How does a helix settle onto a surface that is partly greasy and partly charged? Our target, an HD-GYP domain-containing protein from Betaproteobacteria, poses that problem: its methionines and aromatic rings lie beside acidic side chains, which are costly to bury without a partner. We approach it with a 93-residue helical minibinder. Every structure and outcome here is a computed prediction, untested by experiment.

Target sequence: MDGKGYPRGLTREQMSVPARMMGIADIFEALTARDRPYKKAKTLSESLFILGKMKNDNHIDPDVFDLFIREKIYLDYAKQFLEPEQLDEVDESKIPGYAP

Starting binder: HKELKKMLKEELEDLDQEFKSFDKRFKMLKLFVKKYFAKKAEDGDSDDDDDKDEGEEEMEKIMKLIEDKQKSVEKKFEERMEKLEDALKKADQ

A model of the two together, with the target as the first chain:
């Protein structure tokens, strides 16, 4: 965690924002990645459901989580990197810990 | 001999997957940062243009740090791949 490489001259808030974002990026990439060549990767909605449960368990920053959903960052990422069979319909009202 | 080549091929495949994973994570981080500052500029509609310029400078500073780290990580992956490819080439001899 301390090895993220940010200069010490930045404020605590400035340093923690990209680190909190990277935390979600690490988790969401892992959730959506194919575990093994023969194993089925999680769908977009399944991945968001798990991410939301992690937010409710205080494993991720709630403000960064809210931004990830509200600004459709997950969708921009998914369109670039997820396979077509992973791109199911997302009902954001069913994502744990997210208030539309 | 044959076992070594199989091991090296498997290590190359694992390394390639590790690199692809890091590439995706950095791309998502950049999307995040861009959206964060775009939203901050929209919500922080200021009477003072200096506030708007300050937000853009902060974003550019953070993006530069991310890109420098990404380049460093990419270079390390390239070095590791080259070493494995050289080892595989020698095992073929």
């Amino acid at each position: 965690m301390d090895g993220k490489g940010y200069p010490r001259g930045l404020t605590r808030e400035q340093m923690s924002v990209p680190a909190r974002m990277m935390g979600i990026a690490d988790i969401f990439e892992a959730l959506t990645a194919r575990d093994r060549p023969y194993k089925k990767a999680k769908t977009l909605s399944e991945s968001l459901f798990i991410l939301g449960k992690m937010k409710n368990d205080n494993h991720i920053d709630p403000d960064v989580f809210d931004l990830f959903i509200r600004e459709k960052i997950y969708l921009d990422y998914a369109k670039q990197f997820l396979e077509p069979e992973q791109l199911d319909e997302v009902d954001e009202s069913k994502i744990p810990g997210y208030a539309p | 001999h044959k076992e070594l080549k199989k091991m090296l091929k498997e290590e190359l495949e694992d390394l390639d997957q590790e690199f692809k994973s890091f590439d995706k994570r950095f791309k998502m981080l950049k999307l995040f940062v861009k959206k964060y500052f775009a939203k901050k500029a929209e919500d922080g509609d200021s009477d003072d243009d200096d506030d708007k310029d300050e937000g853009e400078e902060e974003m550019e500073k953070i993006m530069k740090l991310i890109e420098d780290k990404q380049k460093s990580v990419e270079k390390k992956f390239e070095e590791r791949m080259e070493k494995l490819e050289d080892a595989l080439k020698k095992a073929d001899q």

All mutations are in the binder, and each step is made on the running best and compared with it.

## Step 1: Along the first helix

We begin with K27G, L29Y, L31Q and K39L. The original residues touch, respectively, the target's F81, its P18/M21/M22 patch, D76 and E71. The predicted effect is strongly negative, and no reliable complex emerges. Lost packing, a lost salt bridge or a helix-loosening glycine could each contribute.

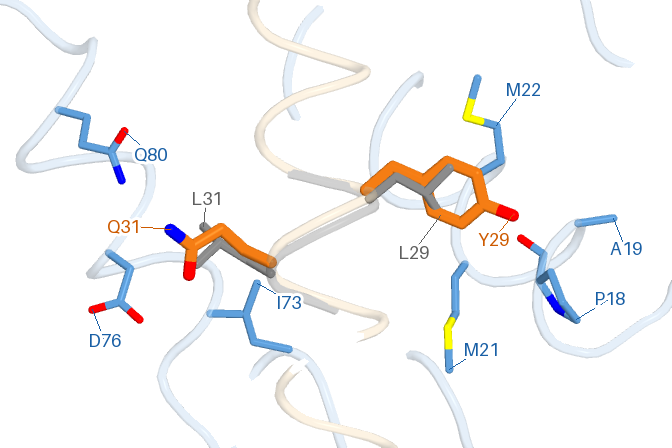
L29Y and L31Q near target P18, M21, M22 and D76, with old side chains gray, new ones orange and target residues blue. Here and below, any dashes link polar atoms that lie close in one sampled model; the text follows the consensus of the predictions, so the two can differ.

## Step 2: Across both helices

Next come S21K, K24N, L29M and L65Y. Binder S21 and K24 meet target E29, with K24 also against Y77 and F81; binder L29 covers the methionine patch, and L65 touches target P7. This set is expected to reduce affinity sharply. With the pose uncertain, we cannot single out a cause.

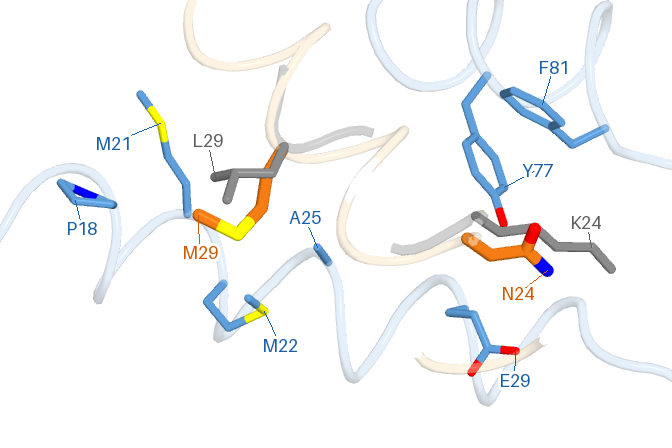
L29M and K24N beside target M21, M22, E29 and Y77.

## Step 3: Rings and branches

Now consider K24V, L31F, F32H and K61I. Binder F32 fills a hydrophobic pocket around target M21, F68 and I73, while the others touch target E29, D76 and L10, respectively. The calculation heavily disfavors the combination and finds no dependable pose. The contacts therefore offer no explanation, and we keep the starting design.

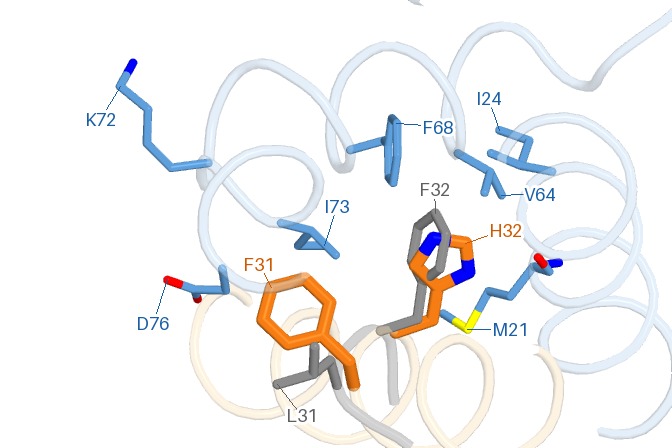
F32H and L31F, overlaid on the earlier design's pose, near target M21, F68, I73 and D76.

## Step 4: Position 32

F32L alone replaces the ring that contacts target M21, I24, V64, L67, F68 and I73. It is predicted to strengthen binding and becomes the running best. Leucine keeps only M21, F68 and I73, and the salt bridge from binder K35 to target D76 disappears. Perhaps a smaller side chain seats more comfortably; the contacts alone do not explain the gain.

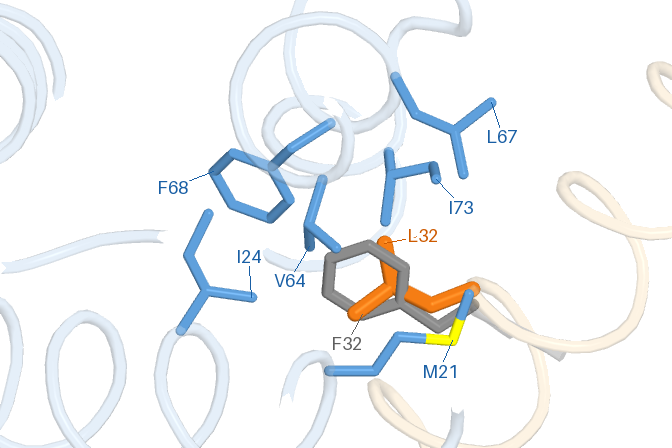
F32L among target M21, I24, F68 and I73.

## Step 5: Position 31

L31M changes a leucine that now just grazes target I73 and D76. The mutation is expected to enhance affinity, so we carry it forward. Methionine packs against target Y77, probably because its longer, flexible chain can reach the ring.

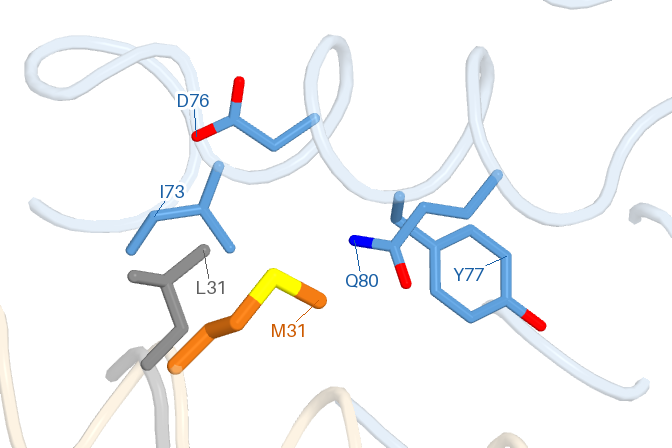
L31M near target I73, D76 and Y77.

## Step 6: Position 61

On the second helix, K61L replaces a lysine resting on target L10. The predicted effect is neutral, and lysine stays. The leucine finds no lasting partner, suggesting that this contact contributes little.

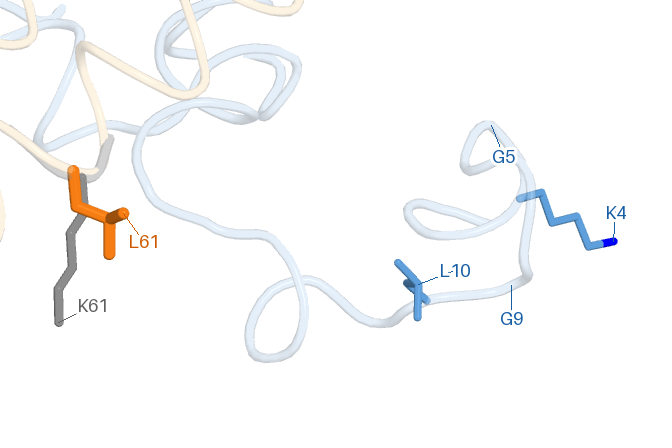
K61L near target G9 and L10.

## Step 7: Position 25

R25Y exchanges an arginine that forms salt bridges with target D26 and E29. It is predicted to weaken binding greatly. Tyrosine packs against target M22, A25 and D26, but both bridges vanish. The likely lesson is that a neutral ring cannot replace a positive charge beside these carboxylates.

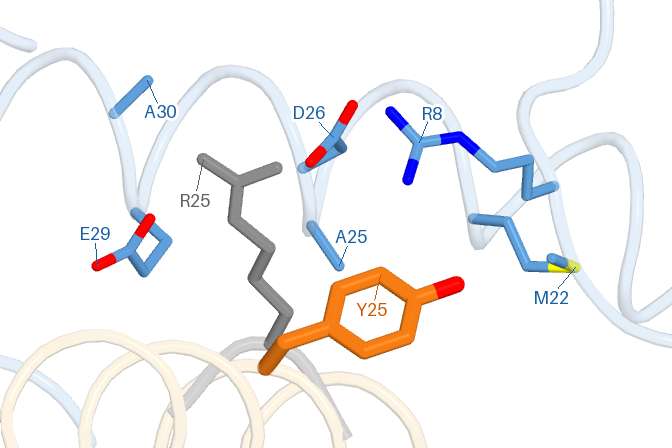
R25Y beside target M22, A25, D26 and E29.

## Step 8: Position 65

L65V shortens a leucine now lying against target M15. Predicted affinity is about the same, and we keep leucine. Valine still reaches M15, so the extra length seems dispensable.

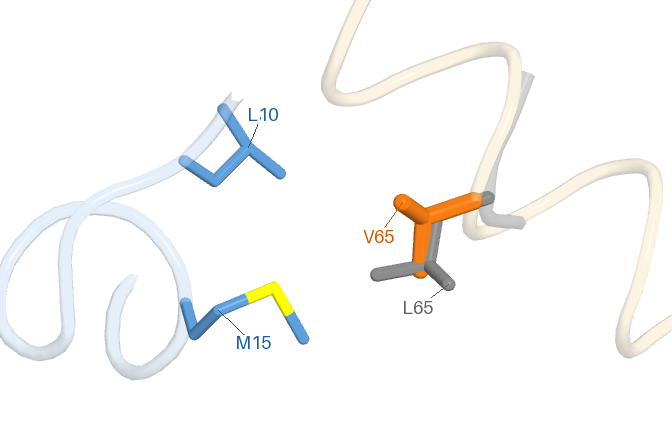
L65V near target L10 and M15.

## Step 9: Around the rim

Here we combine K35M, F37T, E58T and K61L. Binder K35 packs against target E71 and I73, F37 has no regular partner, E58 hydrogen-bonds to target Q14, and K61 touches target L10. The combination is predicted to be deleterious and is dropped. M35 adds target L67, while T58 touches Q14 without the hydrogen bond. That loss may matter, as might removing F37 from the binder's own packing.

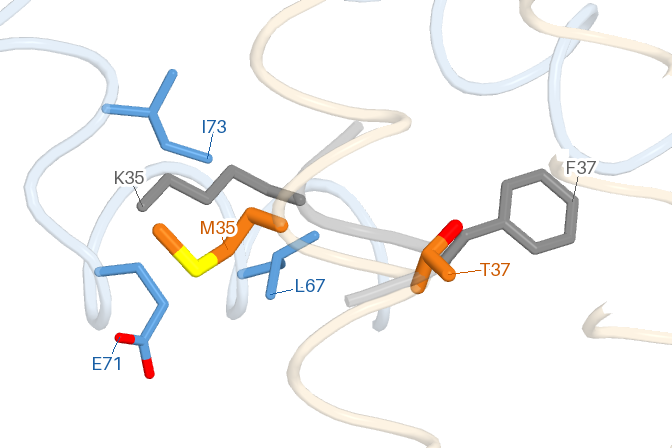
K35M and F37T with target L67, E71 and I73.

## Step 10: Position 32 again

L32Q puts an amide where leucine contacts target M21, F68 and I73. The calculation shows no real preference, so leucine remains. Glutamine preserves those contacts and hydrogen-bonds to the backbone of M21, which plausibly offsets the cost of burying a polar group.

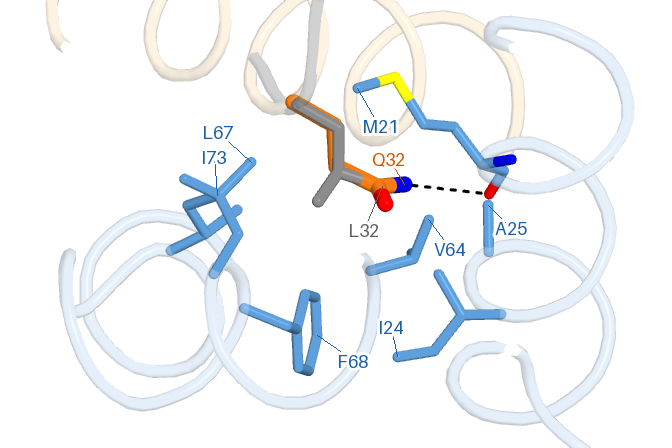
L32Q among target M21, F68 and I73.

## Step 11: Shorter side chains

Take K24A, R25K, F26G and E58T together. Binder K24 lies on target E29, Y77 and F81, R25 bridges the acidic pair, F26 touches target M22, and E58 bonds to target Q14. The set is predicted to be neutral and is not adopted. Binder A24 still meets the aromatic rings, G26 loses its contact, and T58 keeps the hydrogen bond. K25 retains the bridge to target D26, hinting that positive charge matters more than arginine itself.

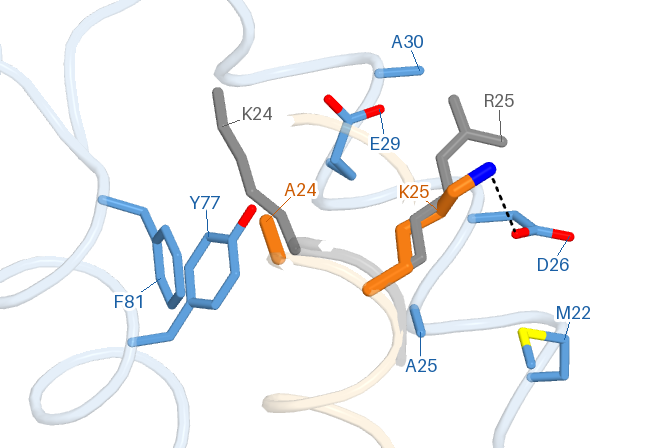
R25K and K24A near target D26, E29, Y77 and F81.

## Step 12: Hydrophobic shapes

Next are M28Y, L29F, M31I and L65I. Binder M28 nestles among target A25, F28, F68 and Y77; the others touch the target's methionine patch, Y77 and M15, respectively. The predicted effect is severely negative, with no trustworthy pose. Adjacent new rings may crowd the interface, though nothing isolates them.

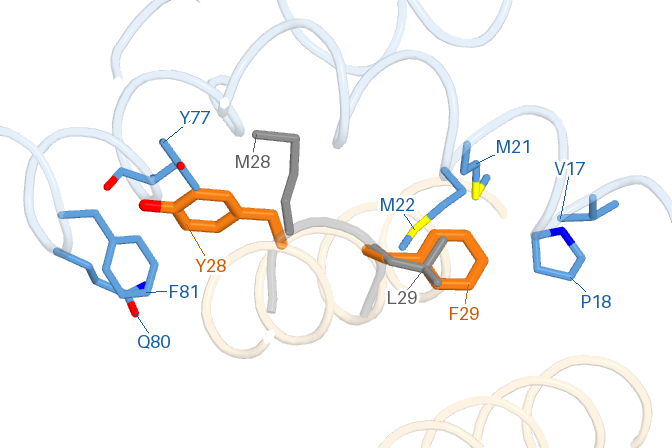
M28Y and L29F, overlaid on the earlier design's pose, near target M21, M22, Y77 and F81.

## Step 13: The aromatic edge

Now we try K27W, M31Y, K35M and E58T. The outgoing residues contact, respectively, target F81, Y77, the E71/I73 pair and Q14. The calculation favors this set, making it the running best. Binder W27 spreads across target D76, Y77 and F81, and Y31 packs on I73 and hydrogen-bonds to D76. Binder M35 adds target L67, while T58 keeps its bond to Q14. Broader coverage probably helps, but the credit belongs to the group.

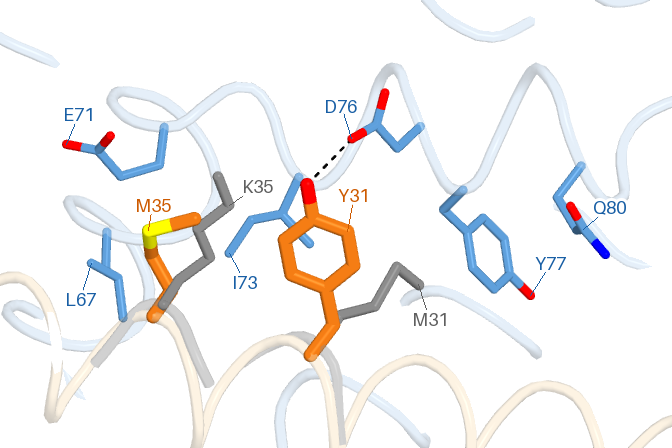
K35M and M31Y beside target L67, E71, I73 and D76.

## Step 14: Position 26

F26P replaces a phenylalanine touching target M22. It is expected to reduce affinity drastically, and no convincing complex forms. Glycine was tolerated here in step 11, so the likely cause is proline distorting the helix, more than the missing ring.

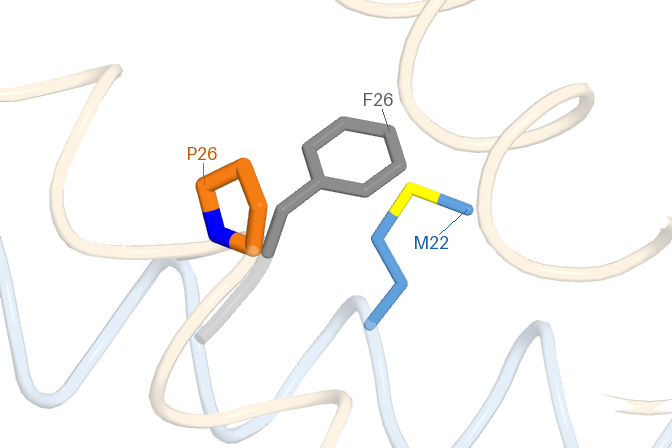
F26P beside target M22.

## Step 15: Position 29

L29A trims the leucine covering target P18, M21 and M22. Predicted binding is essentially unchanged, and leucine is retained. Alanine gives up P18 but still touches both methionines, so bulk appears optional here.

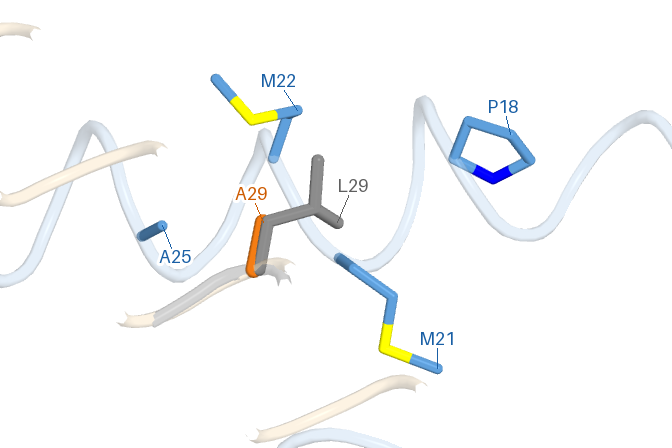
L29A near target P18, M21 and M22.

## Step 16: Facing the acids

We combine S21N, K24W, R25H and K61E. Binder S21, K24 and R25 all engage target E29, R25 also bridges D26, and K61 touches target L10. The set is predicted to be highly deleterious, leaving the pose unresolved. Losing the charge at 25 echoes step 7, although the other mutations could contribute.

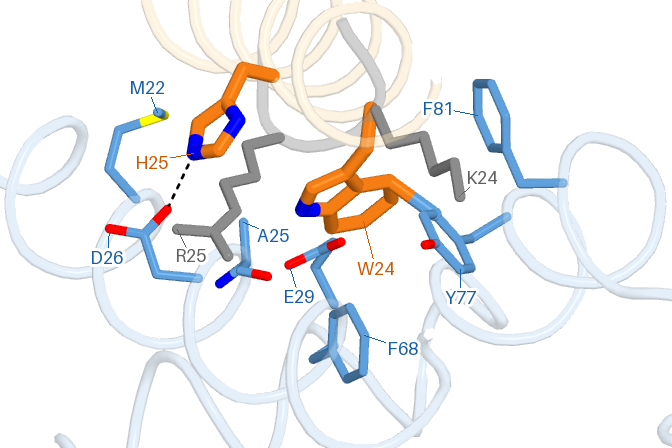
K24W and R25H near target D26, E29, Y77 and F81.

## Step 17: Position 28

M28L alters the methionine among target A25, F28, F68 and Y77. The predicted effect is neutral, so methionine stays. Leucine reaches the same partners, suggesting that either aliphatic shape fits.

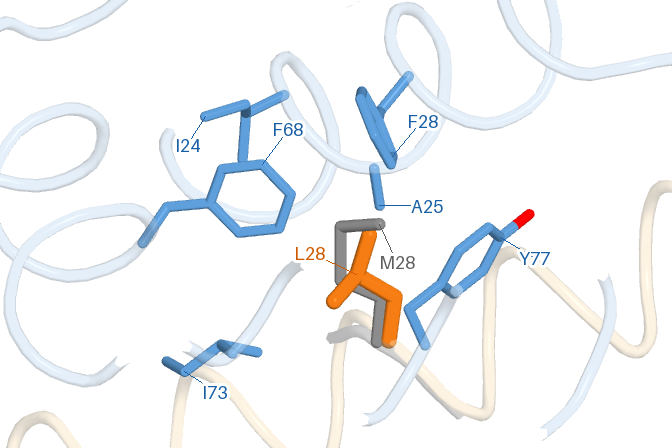
M28L among target A25, F28, F68 and Y77.

## Step 18: Less bulk

Consider L32A, F37L, T58A and D68G. Binder L32 contacts target M21, V64, F68 and I73, F37 brushes target V17, T58 bonds to target Q14, and D68 has no steady partner. These mutations are predicted to weaken binding substantially and are discarded. A32 reaches only M21, and the Q14 bond is gone. An underfilled pocket is a plausible cause, though the glycine could also loosen the binder.

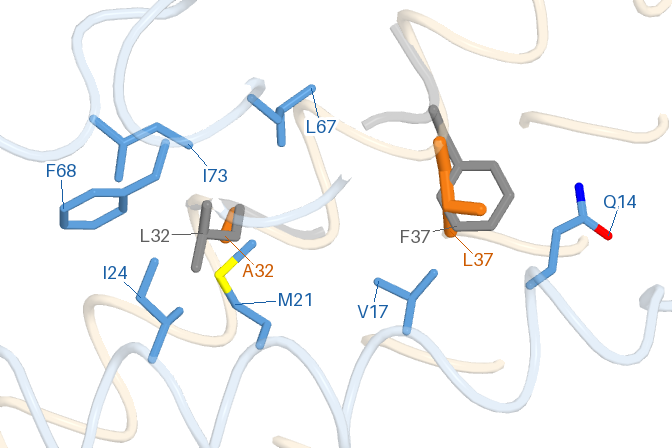
L32A and F37L near target V17, M21, F68 and I73.

## What this target wants

The overall best comes from step 13 and carries K27W, M31Y, F32L, K35M and E58T. It has a confidently modelled interface and is predicted to bind far better than the start.

Final binder: HKELKKMLKEELEDLDQEFKSFDKRFWMLKYLVKMYFAKKAEDGDSDDDDDKDEGEETMEKIMKLIEDKQKSVEKKFEERMEKLEDALKKADQ

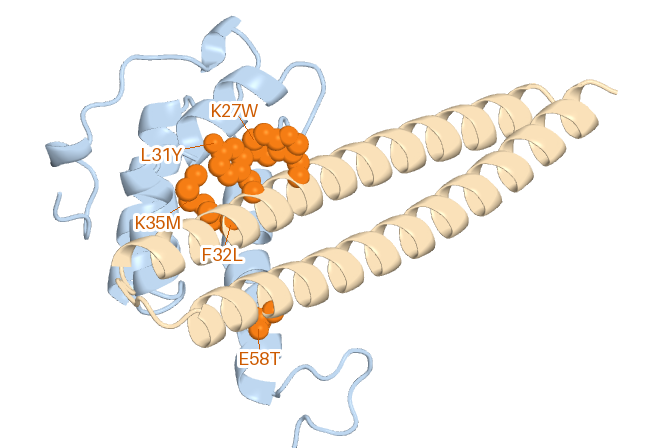
The final complex, with the target pale blue, the binder pale orange and side chains that differ from the start as orange spheres.

The predictions favor an intact first helix with medium-sized side chains at its center. Binder position 28 takes methionine or leucine against target F28, F68 and Y77. Position 32 prefers leucine to phenylalanine in the pocket at target M21, F68 and I73, and accepts a hydrogen-bonded glutamine. Position 25 wants a positive charge facing target D26 and E29.

At the edge, the calculation favors binder W27, Y31, M35 and T58 as a set, covering the target's D76, Y77 and F81, its L67 and I73, and its Q14. Binder positions 29, 61 and 65 tolerate the modest substitutions tried singly.

The predictions argue most clearly against proline within the contact helix and against trading the charge at 25 for a ring. With less certainty, they also discourage shrinking position 32 to alanine or placing rings at both 28 and 29.